The target was a cyclophilin-like domain-containing protein from Actinomycetes. The site lay mostly across its β-strands and neighboring loops, where aromatic and aliphatic side chains sat among charged ones. The binder was a 120-residue nanobody.

Target sequence: MHDTPIHLIIGDDIVGATVWDTPTGRDLLDRLPVTLTFADFGGQEKVARLDGGLTMEGMPSGDDPEVGDLGYYAPNGVVVLYTGEVGFWNGIARIGRMEGDLSVITEHHDDFTVTIERAG

Starting nanobody: QVQLQESGGGSVQAGGSLRLSCVASGSNFRTKAIDWYRQAPGKQRELVAGILSPSFIEYGDFVKGRFTISRDNAKNTVYLQMDSLKPEDTAVYYCAATRTLYGGGNPDYWGHGTQVTVSS

Backbone model:
């Protein structure tokens, strides 16, 4: 099929992103709009719990996400905004990619709220 | 590098309370997950509670609302408030720090431990 544009709304800022046409990505899209609270972990990723989790059926067993990716880590049931390199790990699903300057994301050192919705 | 120092252990009667403290030294305390584990004689270490941030807290199943973990980043300190203590809670309690979400949940740094003893 095709990729779906989304918005990450953080206070007055909007970060555009794309969710790819994968089983886990489609499951996330079915949950939108959603408001999640993200925590910084290790300075390399922002993580937020998603109630009920997302399916991993049809996904690779693991992946090596790139900086700027939108992901899901199944063992903990978290949506992930990747801000640094983490390497390959089983349980990671790469499901999309954030656009533009990530400083709106990386400048948050405390918890911050993101509303995720389809663009359009 | 992170160094961890536990305090606040001691002896109490069943039904009593203790507050454990874990003071961390080193940079990037704010970005690490800080956990409390415990180990009774002849038992494996088990997770008691973990905290990344106020929105990202985890408890072991046996806690059942009796313990509360909290974090004061200004003081580089994590607290474990233990209420309604039972003899089964007798163990050495360890503070531990984790740099990354991955790796099977194994902490990277460990404190020396503090003894908690709960009498019948």

Every structure and outcome here came from a model's prediction, and none from an experiment. Residues are numbered sequentially along each chain, not by an antibody scheme. Each trial made one swap in the nanobody and was compared with the reference, the best design up to that point.

## Trial 1: F56D

F56, in the binder's CDR2, rested against the target's A39, V47, R49 and V78. Replacing it with aspartate sharply lowered predicted affinity. The model could not place the variant reliably. Although aspartate might seem a natural partner for R49, this patch was largely nonpolar and probably needed the ring's broad surface.

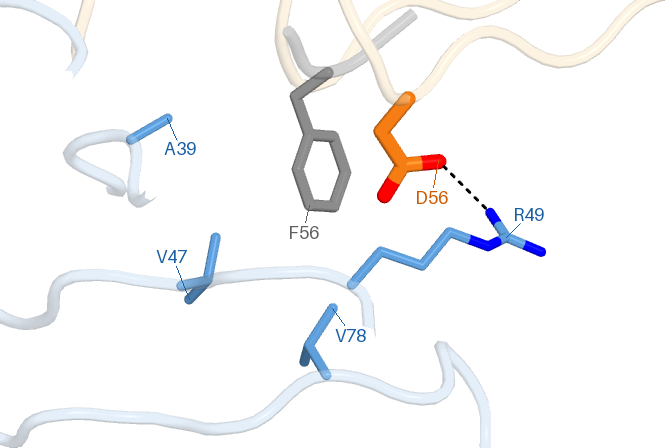
F56D beside target A39, V47, R49 and V78, with the old side chain gray, the new one orange and target residues blue, as in all close-ups. Throughout, dashed lines are the polar contacts of just the one model drawn; the description keeps to bonds found in a majority of the models.

## Trial 2: L52E

L52, also in CDR2, lay against the target's A39 and F41. The L52E variant was predicted to bind far worse and was dropped. No dependable pose emerged. Burying a carboxylate against nonpolar residues, close to the target's acidic D40, was probably costly.

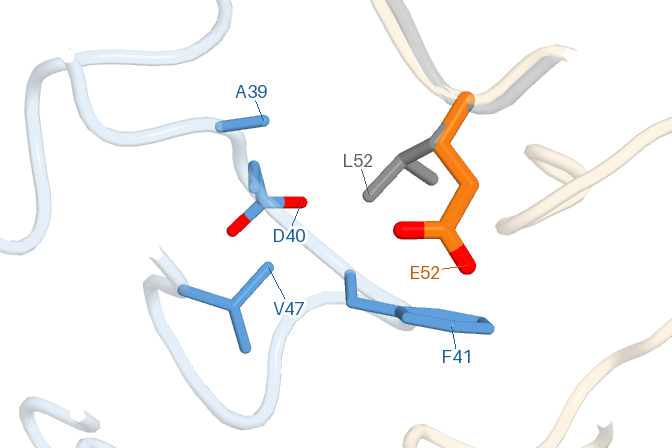
L52E laid onto the earlier design's pose, near target A39, D40, F41 and V47.

## Trial 3: Y102L

Y102, in CDR3, hydrogen-bonded to the target's E45 and Y82 and nestled among E45, Y73, V86, W89 and I92. By the model's reckoning, Y102L was a much weaker binder than the reference. Its placement was uncertain. Leucine remained hydrophobic, but offered neither the flat ring nor the hydroxyl that this pocket seemed to use.

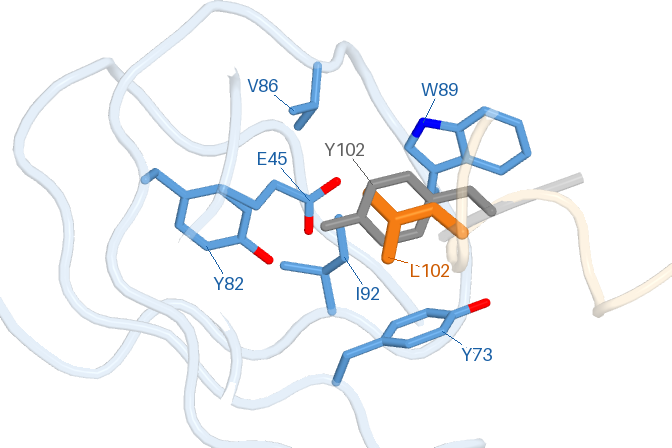
Y102L with target E45, Y73, Y82, V86, W89 and I92.

## Trial 4: T98V

T98, in CDR3, only grazed the target's F41. Valine there appeared to favor binding in the prediction, and T98V became the reference. V98 still just brushed F41, while the binder's L101 lost its contact with target N76, so the contacts did not explain the gain. Exchanging a hydroxyl for a methyl group may have suited the nonpolar surroundings or steadied the loop.

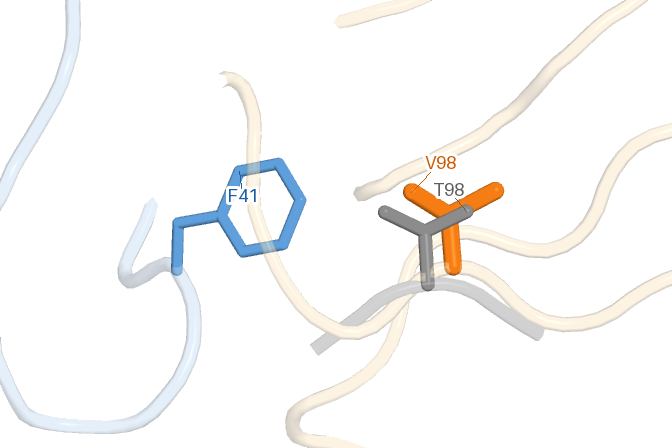
T98V next to target F41.

## Trial 5: Y102V

This swap put valine in place of the tyrosine that bonded to target E45 and Y82 and lay against Y73, V86, W89 and I92. Predicted affinity for Y102V was severely compromised. V102 made only glancing contact with the target's F41, Y73 and N76, and the hydrogen bonds were gone. Valine was probably too short to fill the pocket, besides having no polar tip.

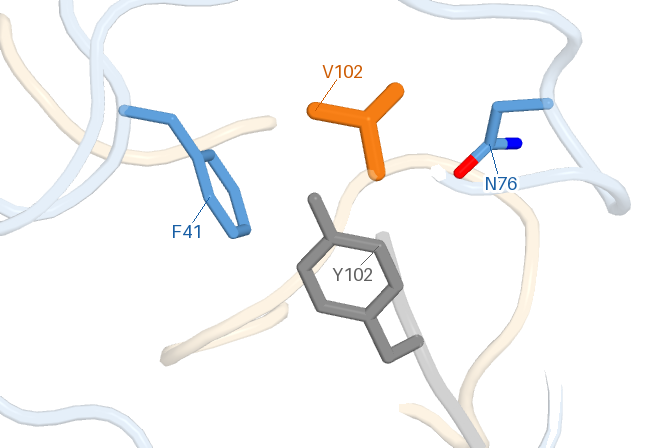
Y102V near target F41 and N76, with the old binder laid onto the new pose.

## Trial 6: S55D

S55, in CDR2, touched the target's T37 and hydrogen-bonded to its D111 through both backbone and side chain. Aspartate here cut predicted affinity steeply. The model found no convincing arrangement for the complex. The swap probably turned a hydrogen-bond donor into a negative charge that repelled D111.

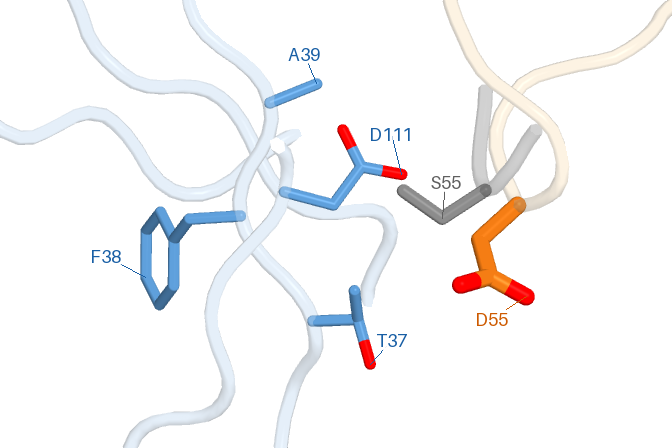
S55D with target T37, F38, A39 and D111.

## Trial 7: S53V

S53, close by in CDR2, also hydrogen-bonded to the target's D111. The S53V variant was discarded, with much poorer binding predicted. It yielded no trustworthy pose. Valine could not donate the serine's hydrogen bond, and its branched side chain may have crowded the carboxylate.

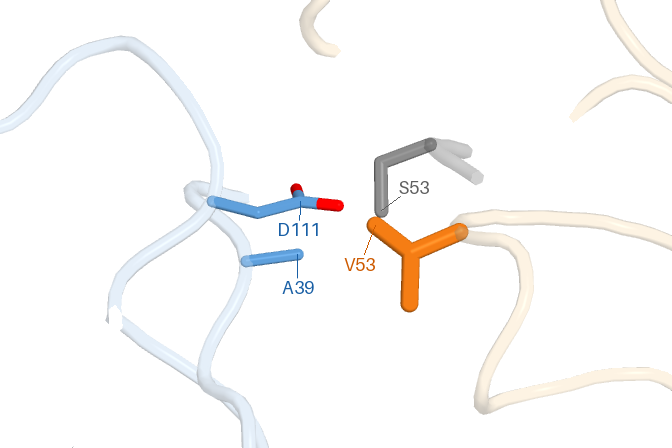
S53V between target A39 and D111.

## Trial 8: L101G

In the reference, L101 of CDR3 leaned on the target's F41 and Y73. The model judged L101G a far weaker binder and could not settle on how it sat. Removing the side chain probably left those aromatic rings uncovered, and glycine may also have loosened the loop carrying the binder's Y102.

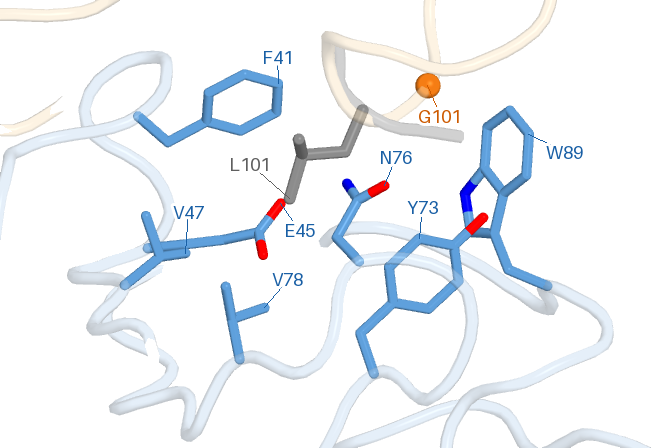
L101G among target F41, E45, V47, Y73, N76, V78 and W89.

## Trial 9: T100G

T100, in CDR3, made only light contact with the target's F41 and Q44. Glycine in its place looked strongly unfavorable to predicted binding. G100 still skimmed F41 but no longer reached Q44, a small change for so large a drop. Threonine may have mattered mainly by restraining the loop that presented the binder's L101 and Y102.

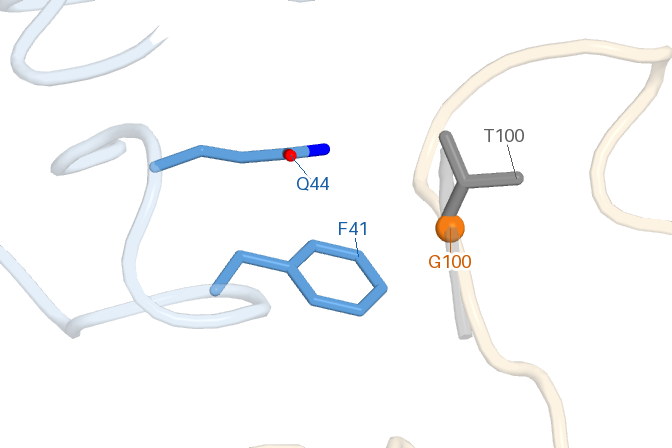
T100G near target F41 and Q44.

## Trial 10: E58D

E58, in CDR2, was only marginally in contact with the target's R49. Predicted affinity for E58D was improved, and it joined T98V in the reference. D58 formed a salt bridge with R49. Since the charge was unchanged, the likely benefit was geometric: the shorter side chain held its carboxylate where the arginine could meet it.

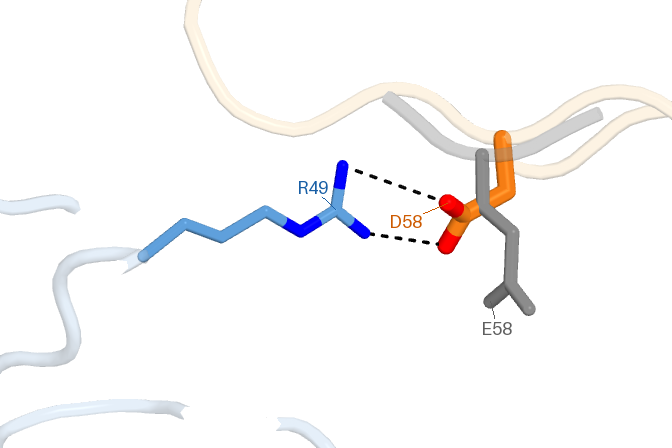
E58D beside target R49.

## Trial 11: L52F

In the current reference, the binder's L52 sat against target A39, D40 and F41. Changing it to phenylalanine greatly reduced predicted affinity. F52 touched the same residues, so the contacts alone offered no explanation. Taken with L52E, the result suggested that this spot needed leucine's size and shape as well as its nonpolar character.

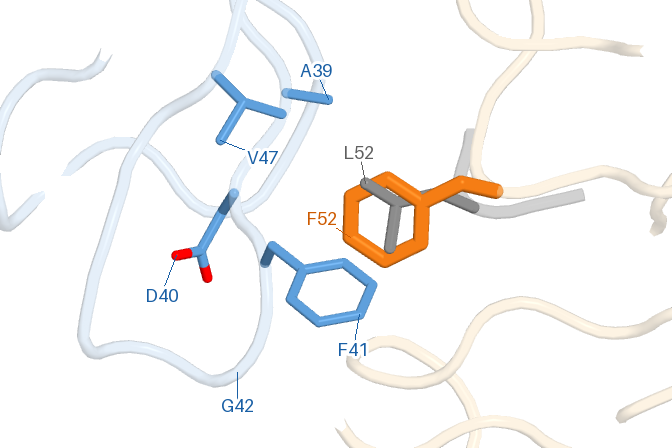
L52F with target A39, D40, F41, G42 and V47.

## Trial 12: Y102W

Tryptophan replaced the binder's Y102, the hydrogen-bonding partner of target E45 and Y82 within the pocket lined by Y73, V86, W89 and I92. The Y102W variant was predicted to bind much worse and was set aside.

W102 kept the E45 bond and the packing, added contact with target V80 and Y82, and made a backbone hydrogen bond with Y73, but lost the hydrogen bond to Y82. Elsewhere, binder L101 regained target N76, while binder A33 came away from target F41. The larger ring may have shifted the whole fit. All three replacements pointed to a pocket matched to tyrosine's shape and hydroxyl.

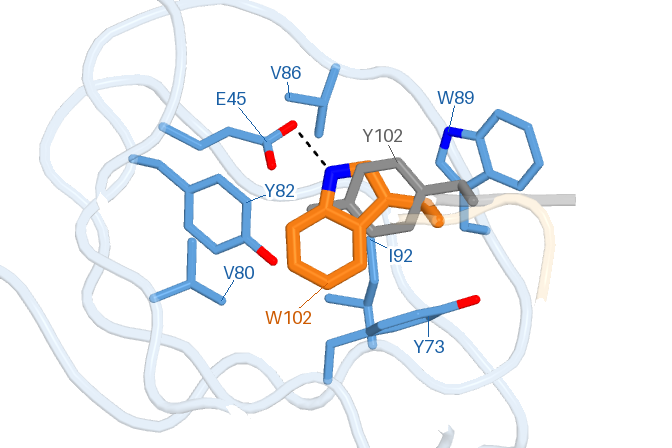
Y102W among target E45, Y73, V80, Y82, V86, W89 and I92.

## Trial 13: S53R

Arginine took the place of the binder's S53, whose hydroxyl bonded to target D111. In the model's estimation, S53R was a far weaker binder than the reference. R53 lay against the target's A39, formed a salt bridge with D40 and hydrogen-bonded to the backbone of H109, and binder L101 again touched target N76. The bond to D111 was lost, however, and the new contacts apparently could not make up for a small donor in the proper spot.

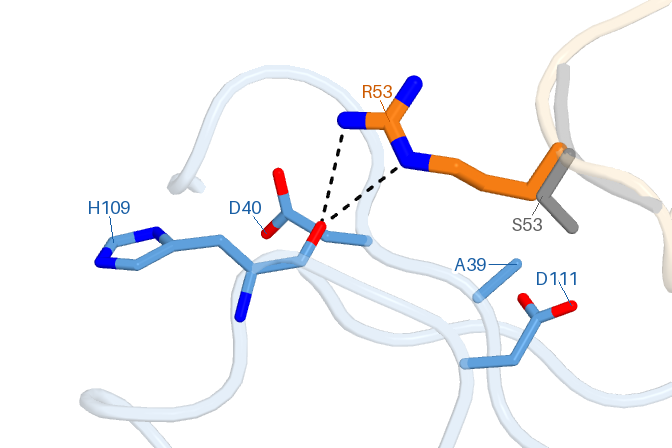
S53R with target A39, D40, H109 and D111.

## Trial 14: S53H

This time histidine replaced the binder's S53 opposite target D111. The prediction marked S53H as highly unfavorable to binding, and left its pose unresolved. Histidine can donate a hydrogen bond, but its ring was probably too bulky to do so here. Like valine and arginine, it suggested there was little room for more than serine.

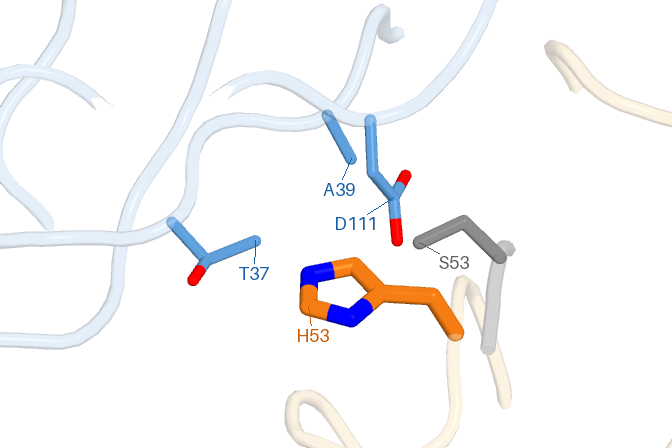
S53H near target T37, A39 and D111.

## Trial 15: T31S

T31, in CDR1, lay against the target's G42, and their backbones were hydrogen-bonded. Predicted affinity for T31S was essentially unaltered, so the reference kept threonine. S31 preserved both the bond and the packing. Because the bond ran through the main chain, threonine's extra methyl group probably contributed little.

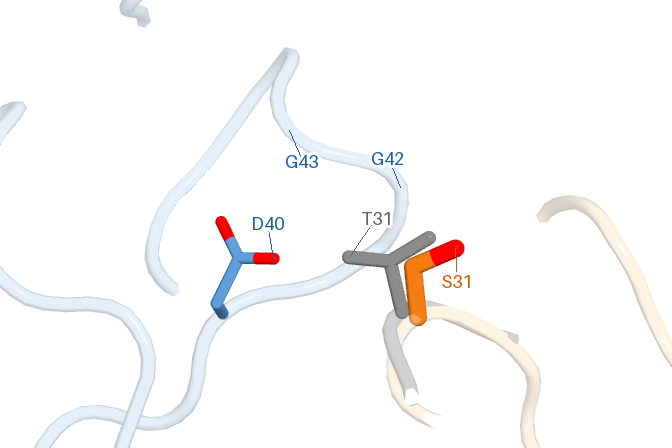
T31S beside target D40, G42 and G43.

## Trial 16: L101M

The binder's L101 rested on the target's F41 and Y73. Methionine there raised predicted affinity, and L101M became the reference. M101 kept both contacts and also reached the target's V47 and V78. Its longer, more flexible side chain probably filled the hydrophobic hollow more fully, consistent with the large loss when glycine left it empty.

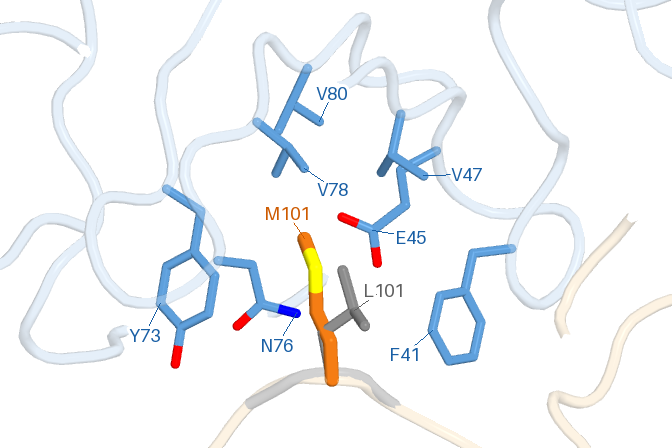
L101M among target F41, E45, V47, Y73, N76, V78 and V80.

## The final design

The best design carried E58D/T98V/L101M. It was predicted to bind far better than the starting nanobody, and its interface was modelled with confidence.

Final nanobody: QVQLQESGGGSVQAGGSLRLSCVASGSNFRTKAIDWYRQAPGKQRELVAGILSPSFIDYGDFVKGRFTISRDNAKNTVYLQMDSLKPEDTAVYYCAAVRTMYGGGNPDYWGHGTQVTVSS

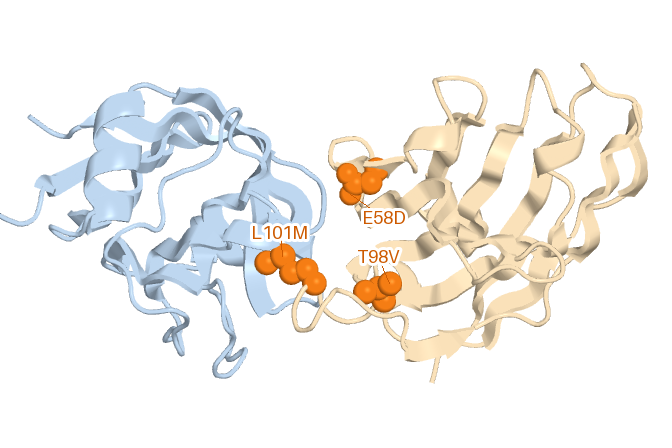
The whole final complex, with the target pale blue, the binder pale orange and the side chains changed from the start as orange spheres.

## What this target wants

The predictions favored close nonpolar cover over the target's F41, V47, Y73 and V78, supplied by leucine at binder position 52, phenylalanine at 56 and methionine at 101. Valine was preferred to threonine at 98, on the edge of this patch. At 102, tyrosine beat every alternative tried, filling the pocket by target W89 while bonding to E45 and Y82.

Around that core, they favored short polar side chains on the binder: serines at 53 and 55 for target D111, and aspartate at 58 for target R49. Position 31 accepted threonine or serine against target G42. The binder's R30 salt bridge to D110, A33 contact with F41 and I57 backbone bond to R49 were also present at the end, but were never tested.

The predictions argued against acidic residues at binder positions 52, 55 and 56, glycine at 100 or 101, smaller aliphatic residues at 102, and extra bulk at 52, 53 or 102. New contacts alone did not ensure better predicted binding: the swaps that helped were modest changes that left the existing hydrogen bonds intact.